Sequence changes in a minibinder against a zinc/iron-chelating domain-containing protein

The target was a zinc/iron-chelating domain-containing protein from Bacteroidota.

Target sequence: MLPIETNLNRIEKLSIQKENENFRFRNFLKRLDNRKIDKIVQRLHKEITNQIDCLECGNCCHSLTPIVTPEEITRLASMENMDEETFETLNLDIDRFQGSKFLKALPCKYLDGKKCTIYQDRPSDCHSYPHTHKWGFTRRTLSVISNYGICPIVFNIMENLKLELHYTDRPHS

Starting binder sequence: QKYQLTVELFKNDDDDDDDKYALMVRLRHFHPGRPRNTTQNRLFILNKSYLGKEFTLEFGGFTFEVRLQ

Modelled complex:
Amino acid sequence: MLPIETNLNRIEKLSIQKENENFRFRNFLKRLDNRKIDKIVQRLHKEITNQIDCLECGNCCHSLTPIVTPEEITRLASMENMDEETFETLNLDIDRFQGSKFLKALPCKYLDGKKCTIYQDRPSDCHSYPHTHKWGFTRRTLSVISNYGICPIVFNIMENLKLELHYTDRPHS
Amino acid sequence: QKYQLTVELFKNDDDDDDDKYALMVRLRHFHPGRPRNTTQNRLFILNKSYLGKEFTLEFGGFTFEVRLQ
Repeated sequence: MLPIETNLNRIEKLSIQKENENFRFRNFLKRLDNRKIDKIVQRLHKEITNQIDCLECGNCCHSLTPIVTPEEITRLASMENMDEETFETLNLDIDRFQGSKFLKALPCKYLDGKKCTIYQDRPSDCHSYPHTHKWGFTRRTLSVISNYGICPIVFNIMENLKLELHYTDRPHS
Repeated sequence: QKYQLTVELFKNDDDDDDDKYALMVRLRHFHPGRPRNTTQNRLFILNKSYLGKEFTLEFGGFTFEVRLQ
């Protein structure tokens, strides 16, 4: 396994430099057995997340807007002593294509420094982010590329996956 | 303060549904005097029926008019 990279500036810079490489790698993954890829990714997820403390990072709370379910809306509004309609108006937008609601503020309203103030009660979308433990990794590769420059977990999974699959980037191949 | 919007359209051929596209929207805010930019990302999954249509998209406190071709 490669040494874990957690420097957010370096990850951001590498994501720009490797954007085309990552799209070529996405095409490479389409040729491989999805079940084998999922087994590798789920093992990498476990190994990498044991070495990364999300409470010391907080970067996704600056960059990404989590989906919230109706039950989570009820819970969060109650925690703030606010009726649901007011909570939705102040805090949520709607994804017009999927109909889902998401927290609209960036940085997230619940972020204090690098720490989520509602960590134990965070939306399920935050709890499962970056979703690299879930079966079906190859069905989410555009999302993976989008998160590569944001989340150290995604960055390290991608770089170790390239290594384990013996991927060598060839811009004109 | 300076902003850069990047909008990219991809055929979402990662799953069995040929009718879906992914609109990758990235809004980068360049902060004078800070070592890092702030980036806001959202991936929108839309049906191919939006191709050739105009619609509005709200993101990052801005409203964008979008036409897919």

All structures and binding outcomes described here were computed, and none was measured.

The first step, Q40S with R42N, was predicted to be tolerated, without displacing the starting design as the parent sequence. On the binder's third strand, Ser40 still touched target Leu106 and added contact with Ser63 and a hydrogen bond to the His62 backbone. Asn42 gave up the arginine's hydrogen bonds to target Thr65, its salt bridge with Asp95 and its packing against Phe102. Either these were dispensable or the gains offset them.

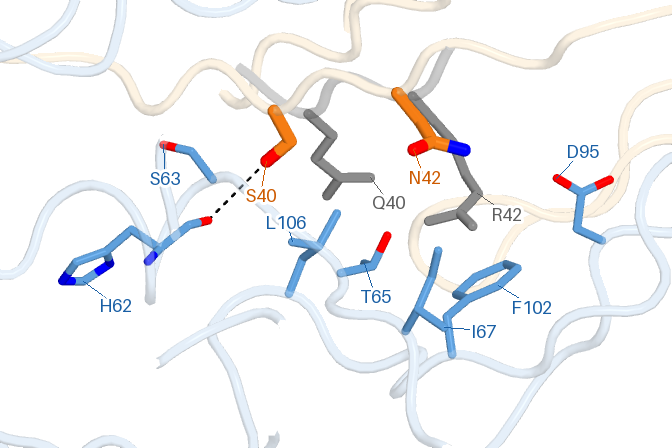
Q40S and R42N near target His62, Ser63, Thr65, Asp95, Phe102 and Leu106, with old side chains gray, new ones orange and target residues blue. Each close-up shows one of several predicted models, with close polar atoms joined by dashes; the discussion ignores those that don't recur across predictions.

Combining Q40H with I45V left predicted binding about level, and neither change was kept. Binder His40 hydrogen-bonded to the backbone of target His62, while the backbone of binder Val45 bonded to target Gln98. Extra hydrogen bonds thus brought no clear benefit.

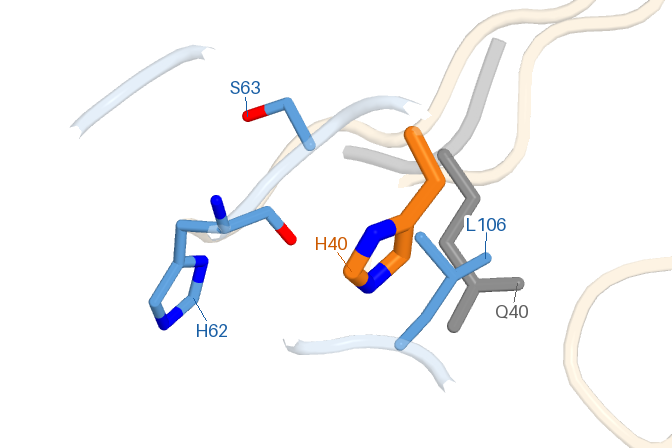
Q40H beside target His62, Ser63 and Leu106.

The pair R36L and N41D underperformed in silico. Binder Leu36 stayed against target Leu8 but lost the arginine's contacts with Asn9 and Asn59. Binder Asp41 remained near target Ser146 and Ile150, yet its backbone no longer paired with that of target Ser63. Either loss could have loosened this end of the interface.

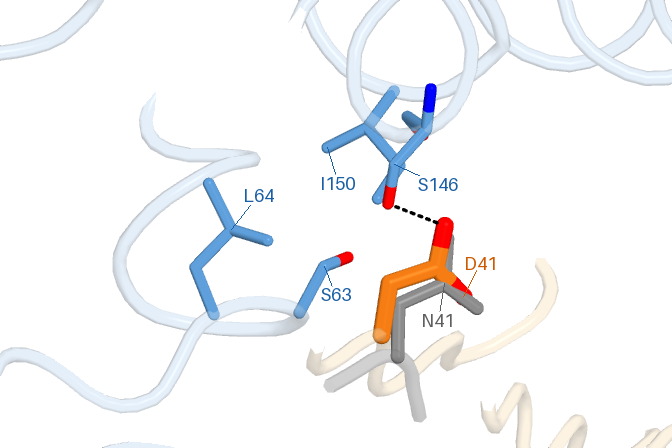
N41D among target Ser63, Leu64, Ser146 and Ile150.

Together, F10R, D13N and L43R were predicted to weaken binding greatly. Binder Phe10 and Leu43 had covered target Phe23, Leu142 and Ser143, and the arginines retained only part of that packing, probably at the cost of placing charge on a largely nonpolar surface. Binder Asn13 also replaced salt bridges to target Arg26 and Lys30 with a hydrogen bond to the former.

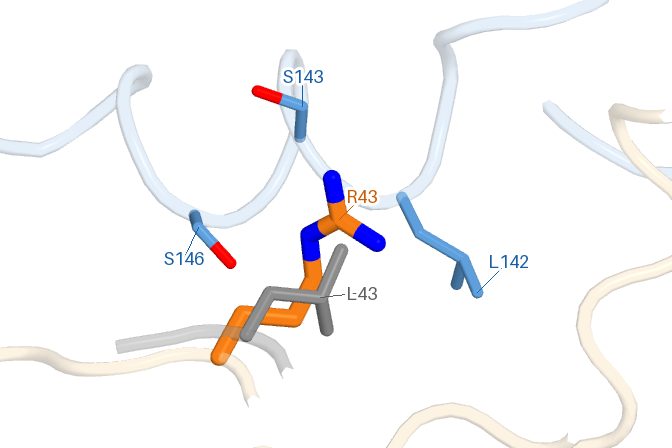
L43R beside target Leu142, Ser143 and Ser146.

The next step, F10I, D13E and R36L, was predicted to be damaging. Binder Ile10 still met target Phe23 and Leu142, but Glu13 paired with target Lys30 alone, and Leu36 only grazed target Asn9. R36L had now featured in two unfavorable steps, though its own effect was isolated in neither.

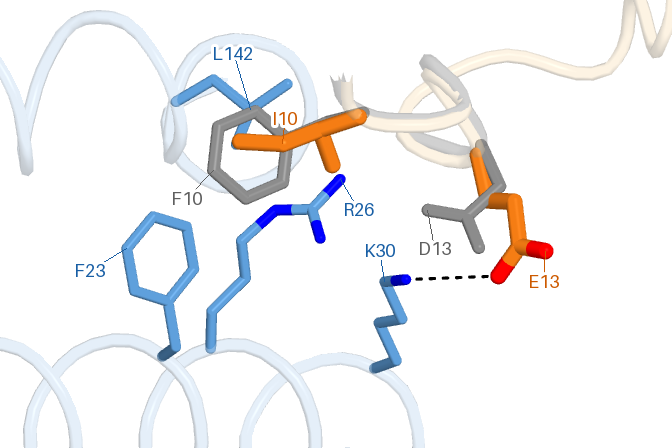
F10I and D13E with target Phe23, Arg26, Lys30 and Leu142.

With L43F and L46K, the design underperformed severely in silico. No reliable bound arrangement emerged, so the new contacts could not be read. In the parent sequence, Leu43 lay against target Leu142 and Ser143, and Leu46 against target Phe97. A bulky ring may have crowded the first site, or a charge may have suited the second poorly.

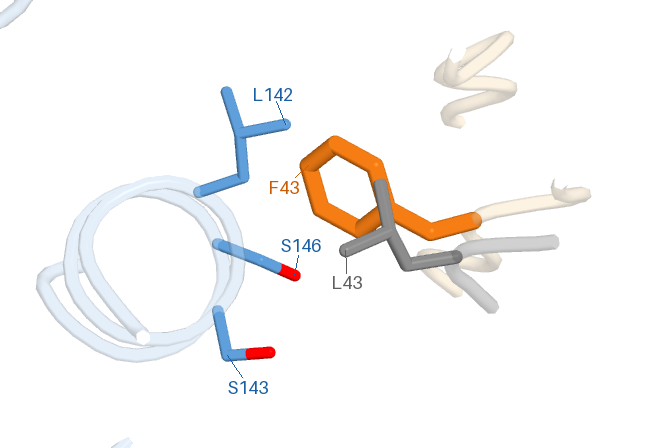
L43F with target Leu142, Ser143 and Ser146.

Q40A and R42K were predicted to strengthen binding and entered the parent sequence. Binder Ala40 rested on target Ser63 as well as Leu106, which binder Phe59 now also reached. Lys42 lost the salt bridge to target Asp95 but, unlike the earlier asparagine, preserved the hydrogen bonds to target Thr65 and the contact with Phe102. Adding packing while keeping these interactions may explain the pair's advantage.

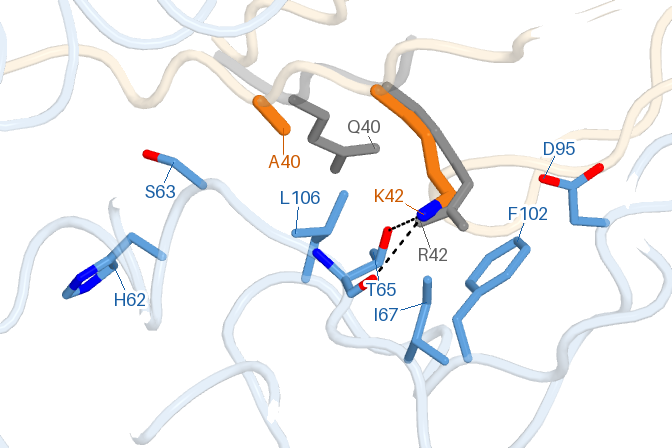
Q40A and R42K near target Ser63, Thr65, Asp95, Phe102 and Leu106.

Introducing D14A and R26P weakened predicted binding. Binder Ala14 could not reproduce the aspartate's salt bridge with target Arg26 or its hydrogen bonds to Thr141. Replacing the binder's own Arg26 removed a salt bridge to target Glu19 and put proline, which lacks a backbone hydrogen-bond donor, into the second strand. The binder shifted, and its Asp13 took up a bond to target Thr141 while losing target Lys30.

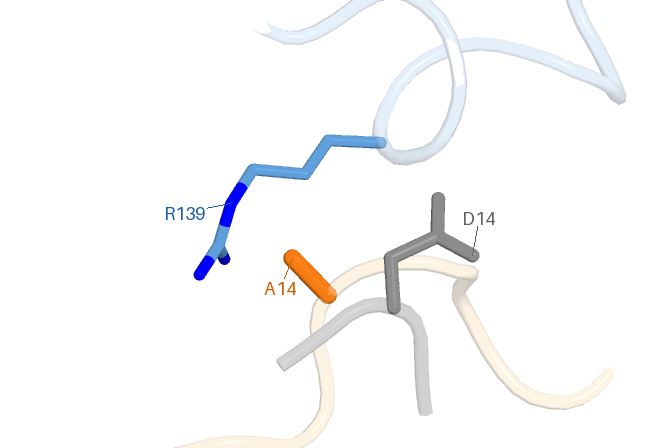
D14A near target Arg139, with the old binder superimposed on the new pose.

The combination of M24R, F55V and G60Q outperformed the parent sequence in silico and replaced it. Binder Met24 had touched target Ser146, whereas Arg24 took over the salt bridge to target Glu19 from binder Arg26. On the fourth strand, Val55 kept contact with target Phe97 and added Arg96. In the following loop, Gln60 reached target Leu106 and bonded to the Lys104 backbone, both of which glycine had scarcely approached. Any of the three changes could have contributed.

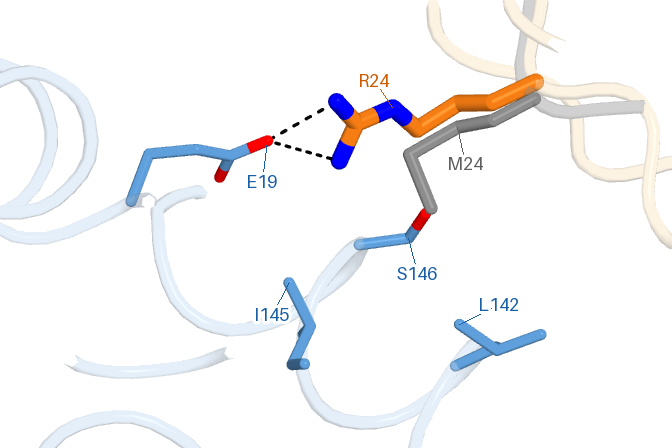
M24R with target Glu19, Leu142, Ile145 and Ser146.

D15Q, K42L and I45N were jointly predicted to be damaging. Binder Gln15 largely withdrew from target Arg139, and Leu42 kept target Phe102 but lost the hydrogen bonds to Thr65. Asn45 retained the backbone bond to target Gln98. Since the Thr65 bonds had been lost without net penalty in the first step, they were at best a partial explanation.

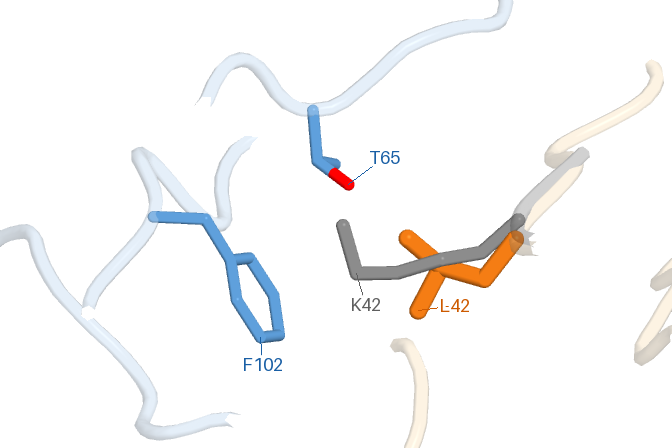
K42L beside target Thr65 and Phe102.

For R36V with T39H, the prediction was much weaker binding. Binder Val36 lost the arginine's packing against target Leu8 and Asn9, while His39 lost the threonine's hydrogen bonds to target Glu12 and Ser63. The binder adopted a different pose, suggesting that one or both original residues had helped to position it.

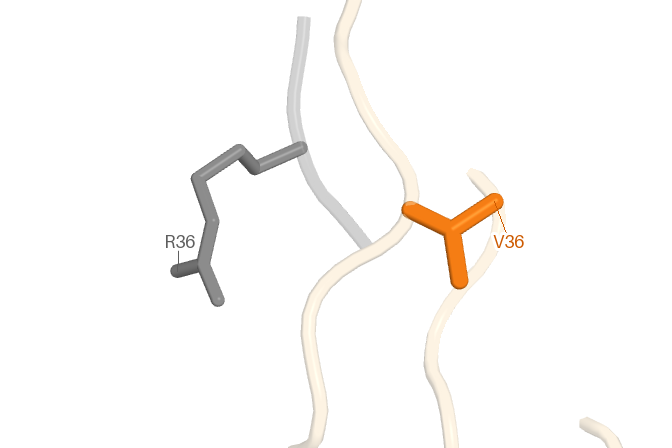
R36V, with the old binder superimposed on the new pose and no target residue near enough to draw.

T38Q and Q60M made little difference in silico and were not retained. Binder position 38 remained peripheral, with glutamine just brushing target His62. Met60 stayed on target Leu106 and exchanged the bond to target Lys104 for one from its own backbone to target Asp93, so glutamine did not appear essential there.

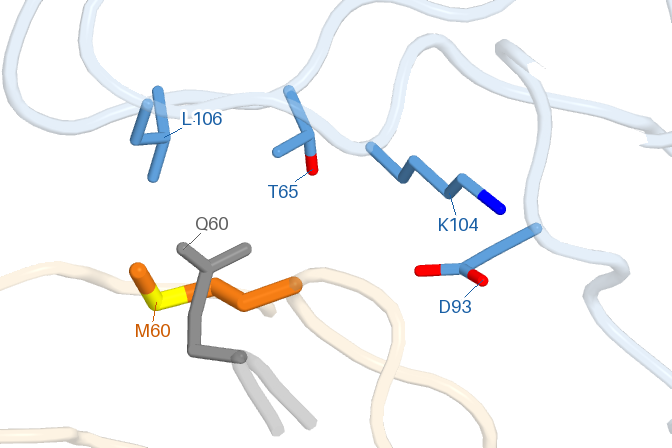
Q60M among target Thr65, Asp93, Lys104 and Leu106.

A design carrying T39Q and V55K underperformed in silico. Binder Gln39 kept the backbone bond to target Ser63 but lost the bond to Glu12. Lys55 still touched target Phe97 but no longer Arg96, and binder Leu23 and Phe44 both lost contact with Phe97. Poorer enclosure of that aromatic ring was one plausible cause.

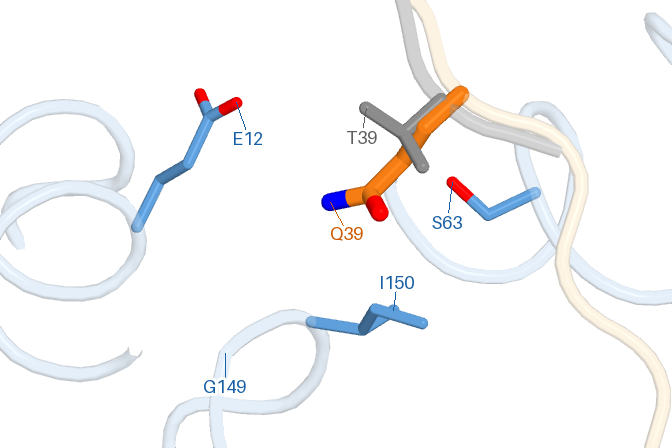
T39Q near target Glu12, Ser63, Gly149 and Ile150.

The changes D14Y, T39Q and N41H were predicted to weaken binding. Binder Tyr14 forfeited the aspartate's salt bridge to target Arg26 and hydrogen bonds to Thr141. Gln39 again lost target Glu12, and His41 lay against target Ser146 without the backbone pairing to Ser63. These losses echoed those of D14A and N41D, consistent with a preference for the original residues.

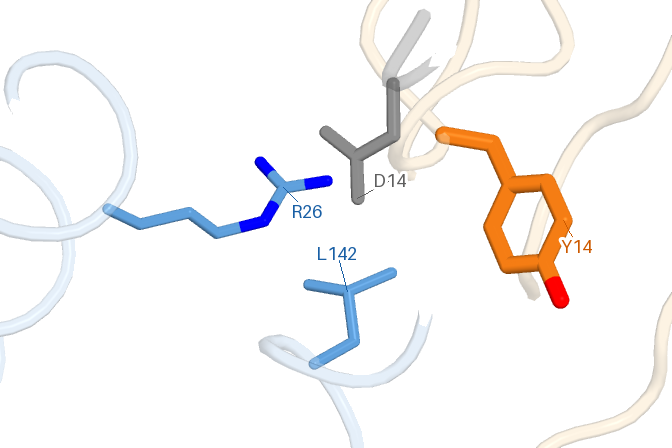
D14Y near target Arg26 and Leu142, with the old binder superimposed on the new pose.

D18P with F59L was predicted to be advantageous, and both changes were kept. Binder loop position 18 made no lasting target contact before or after, and Leu59 only skirted target Thr65, Asp93 and Phe102, where phenylalanine had made no stable contact. Direct contacts therefore did not explain the gain. Proline may have stiffened the loop, or leucine may have let its neighbors settle, since binder Phe44, Thr56 and Glu58 gained packing against target Phe102, Arg96 and Asp93, respectively.

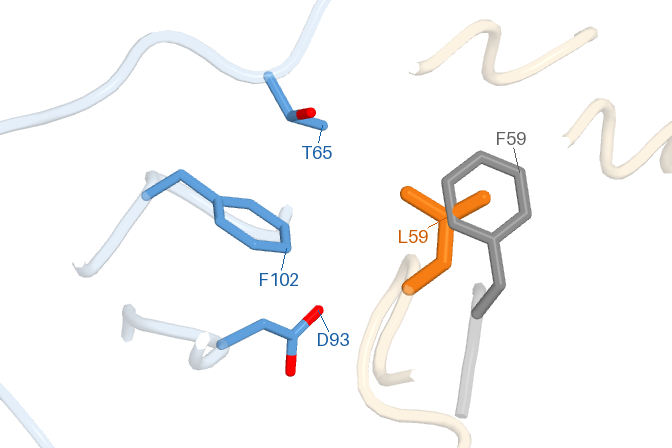
F59L beside target Thr65, Asp93 and Phe102.

The best design carried D18P, M24R, Q40A, R42K, F55V, F59L and G60Q. It far outperformed the starting design in silico, and its interface was predicted with confidence.

Final binder sequence: QKYQLTVELFKNDDDDDPDKYALRVRLRHFHPGRPRNTTANKLFILNKSYLGKEVTLELQGFTFEVRLQ

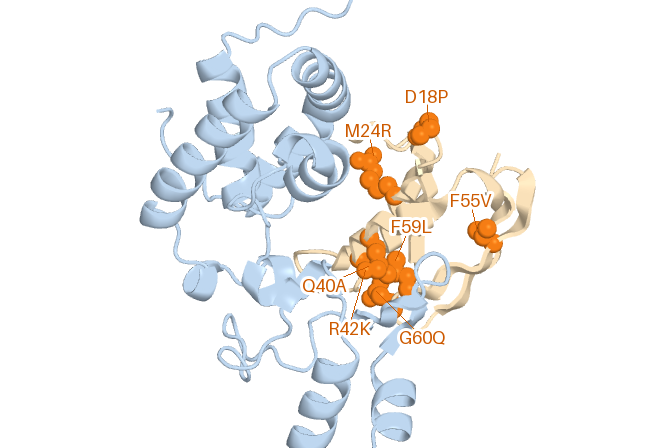
The final complex, with the target pale blue, the binder pale orange and side chains that differ from the start as orange spheres.

Overall, the predictions favored nonpolar cover for two target patches: binder Phe10 and Leu43 around target Phe23 and Leu142, and binder Phe44, Leu46, Tyr50, Val55 and Leu57 around target Phe97. They also favored complementary charges, with binder Asp13 and Asp14 facing the basic patch of target Arg26 and Lys30, and binder Arg24 facing target Glu19. Along the third strand, the preferred residues were short, neutral Thr39 and Asn41 with backbone bonds to target Ser63, a small Ala40, and Lys42 reaching target Thr65. Pro18 and Leu59 were favored as a pair, while position 60 accepted glutamine or methionine against target Leu106. The predictions disfavored designs that put positive charge at binder positions 10, 43, 46 or 55, placed a ring at 43, or replaced Asp13, Asp14, Arg36, Thr39 or Asn41. Because every step combined changes, these preferences for individual positions remained inferences.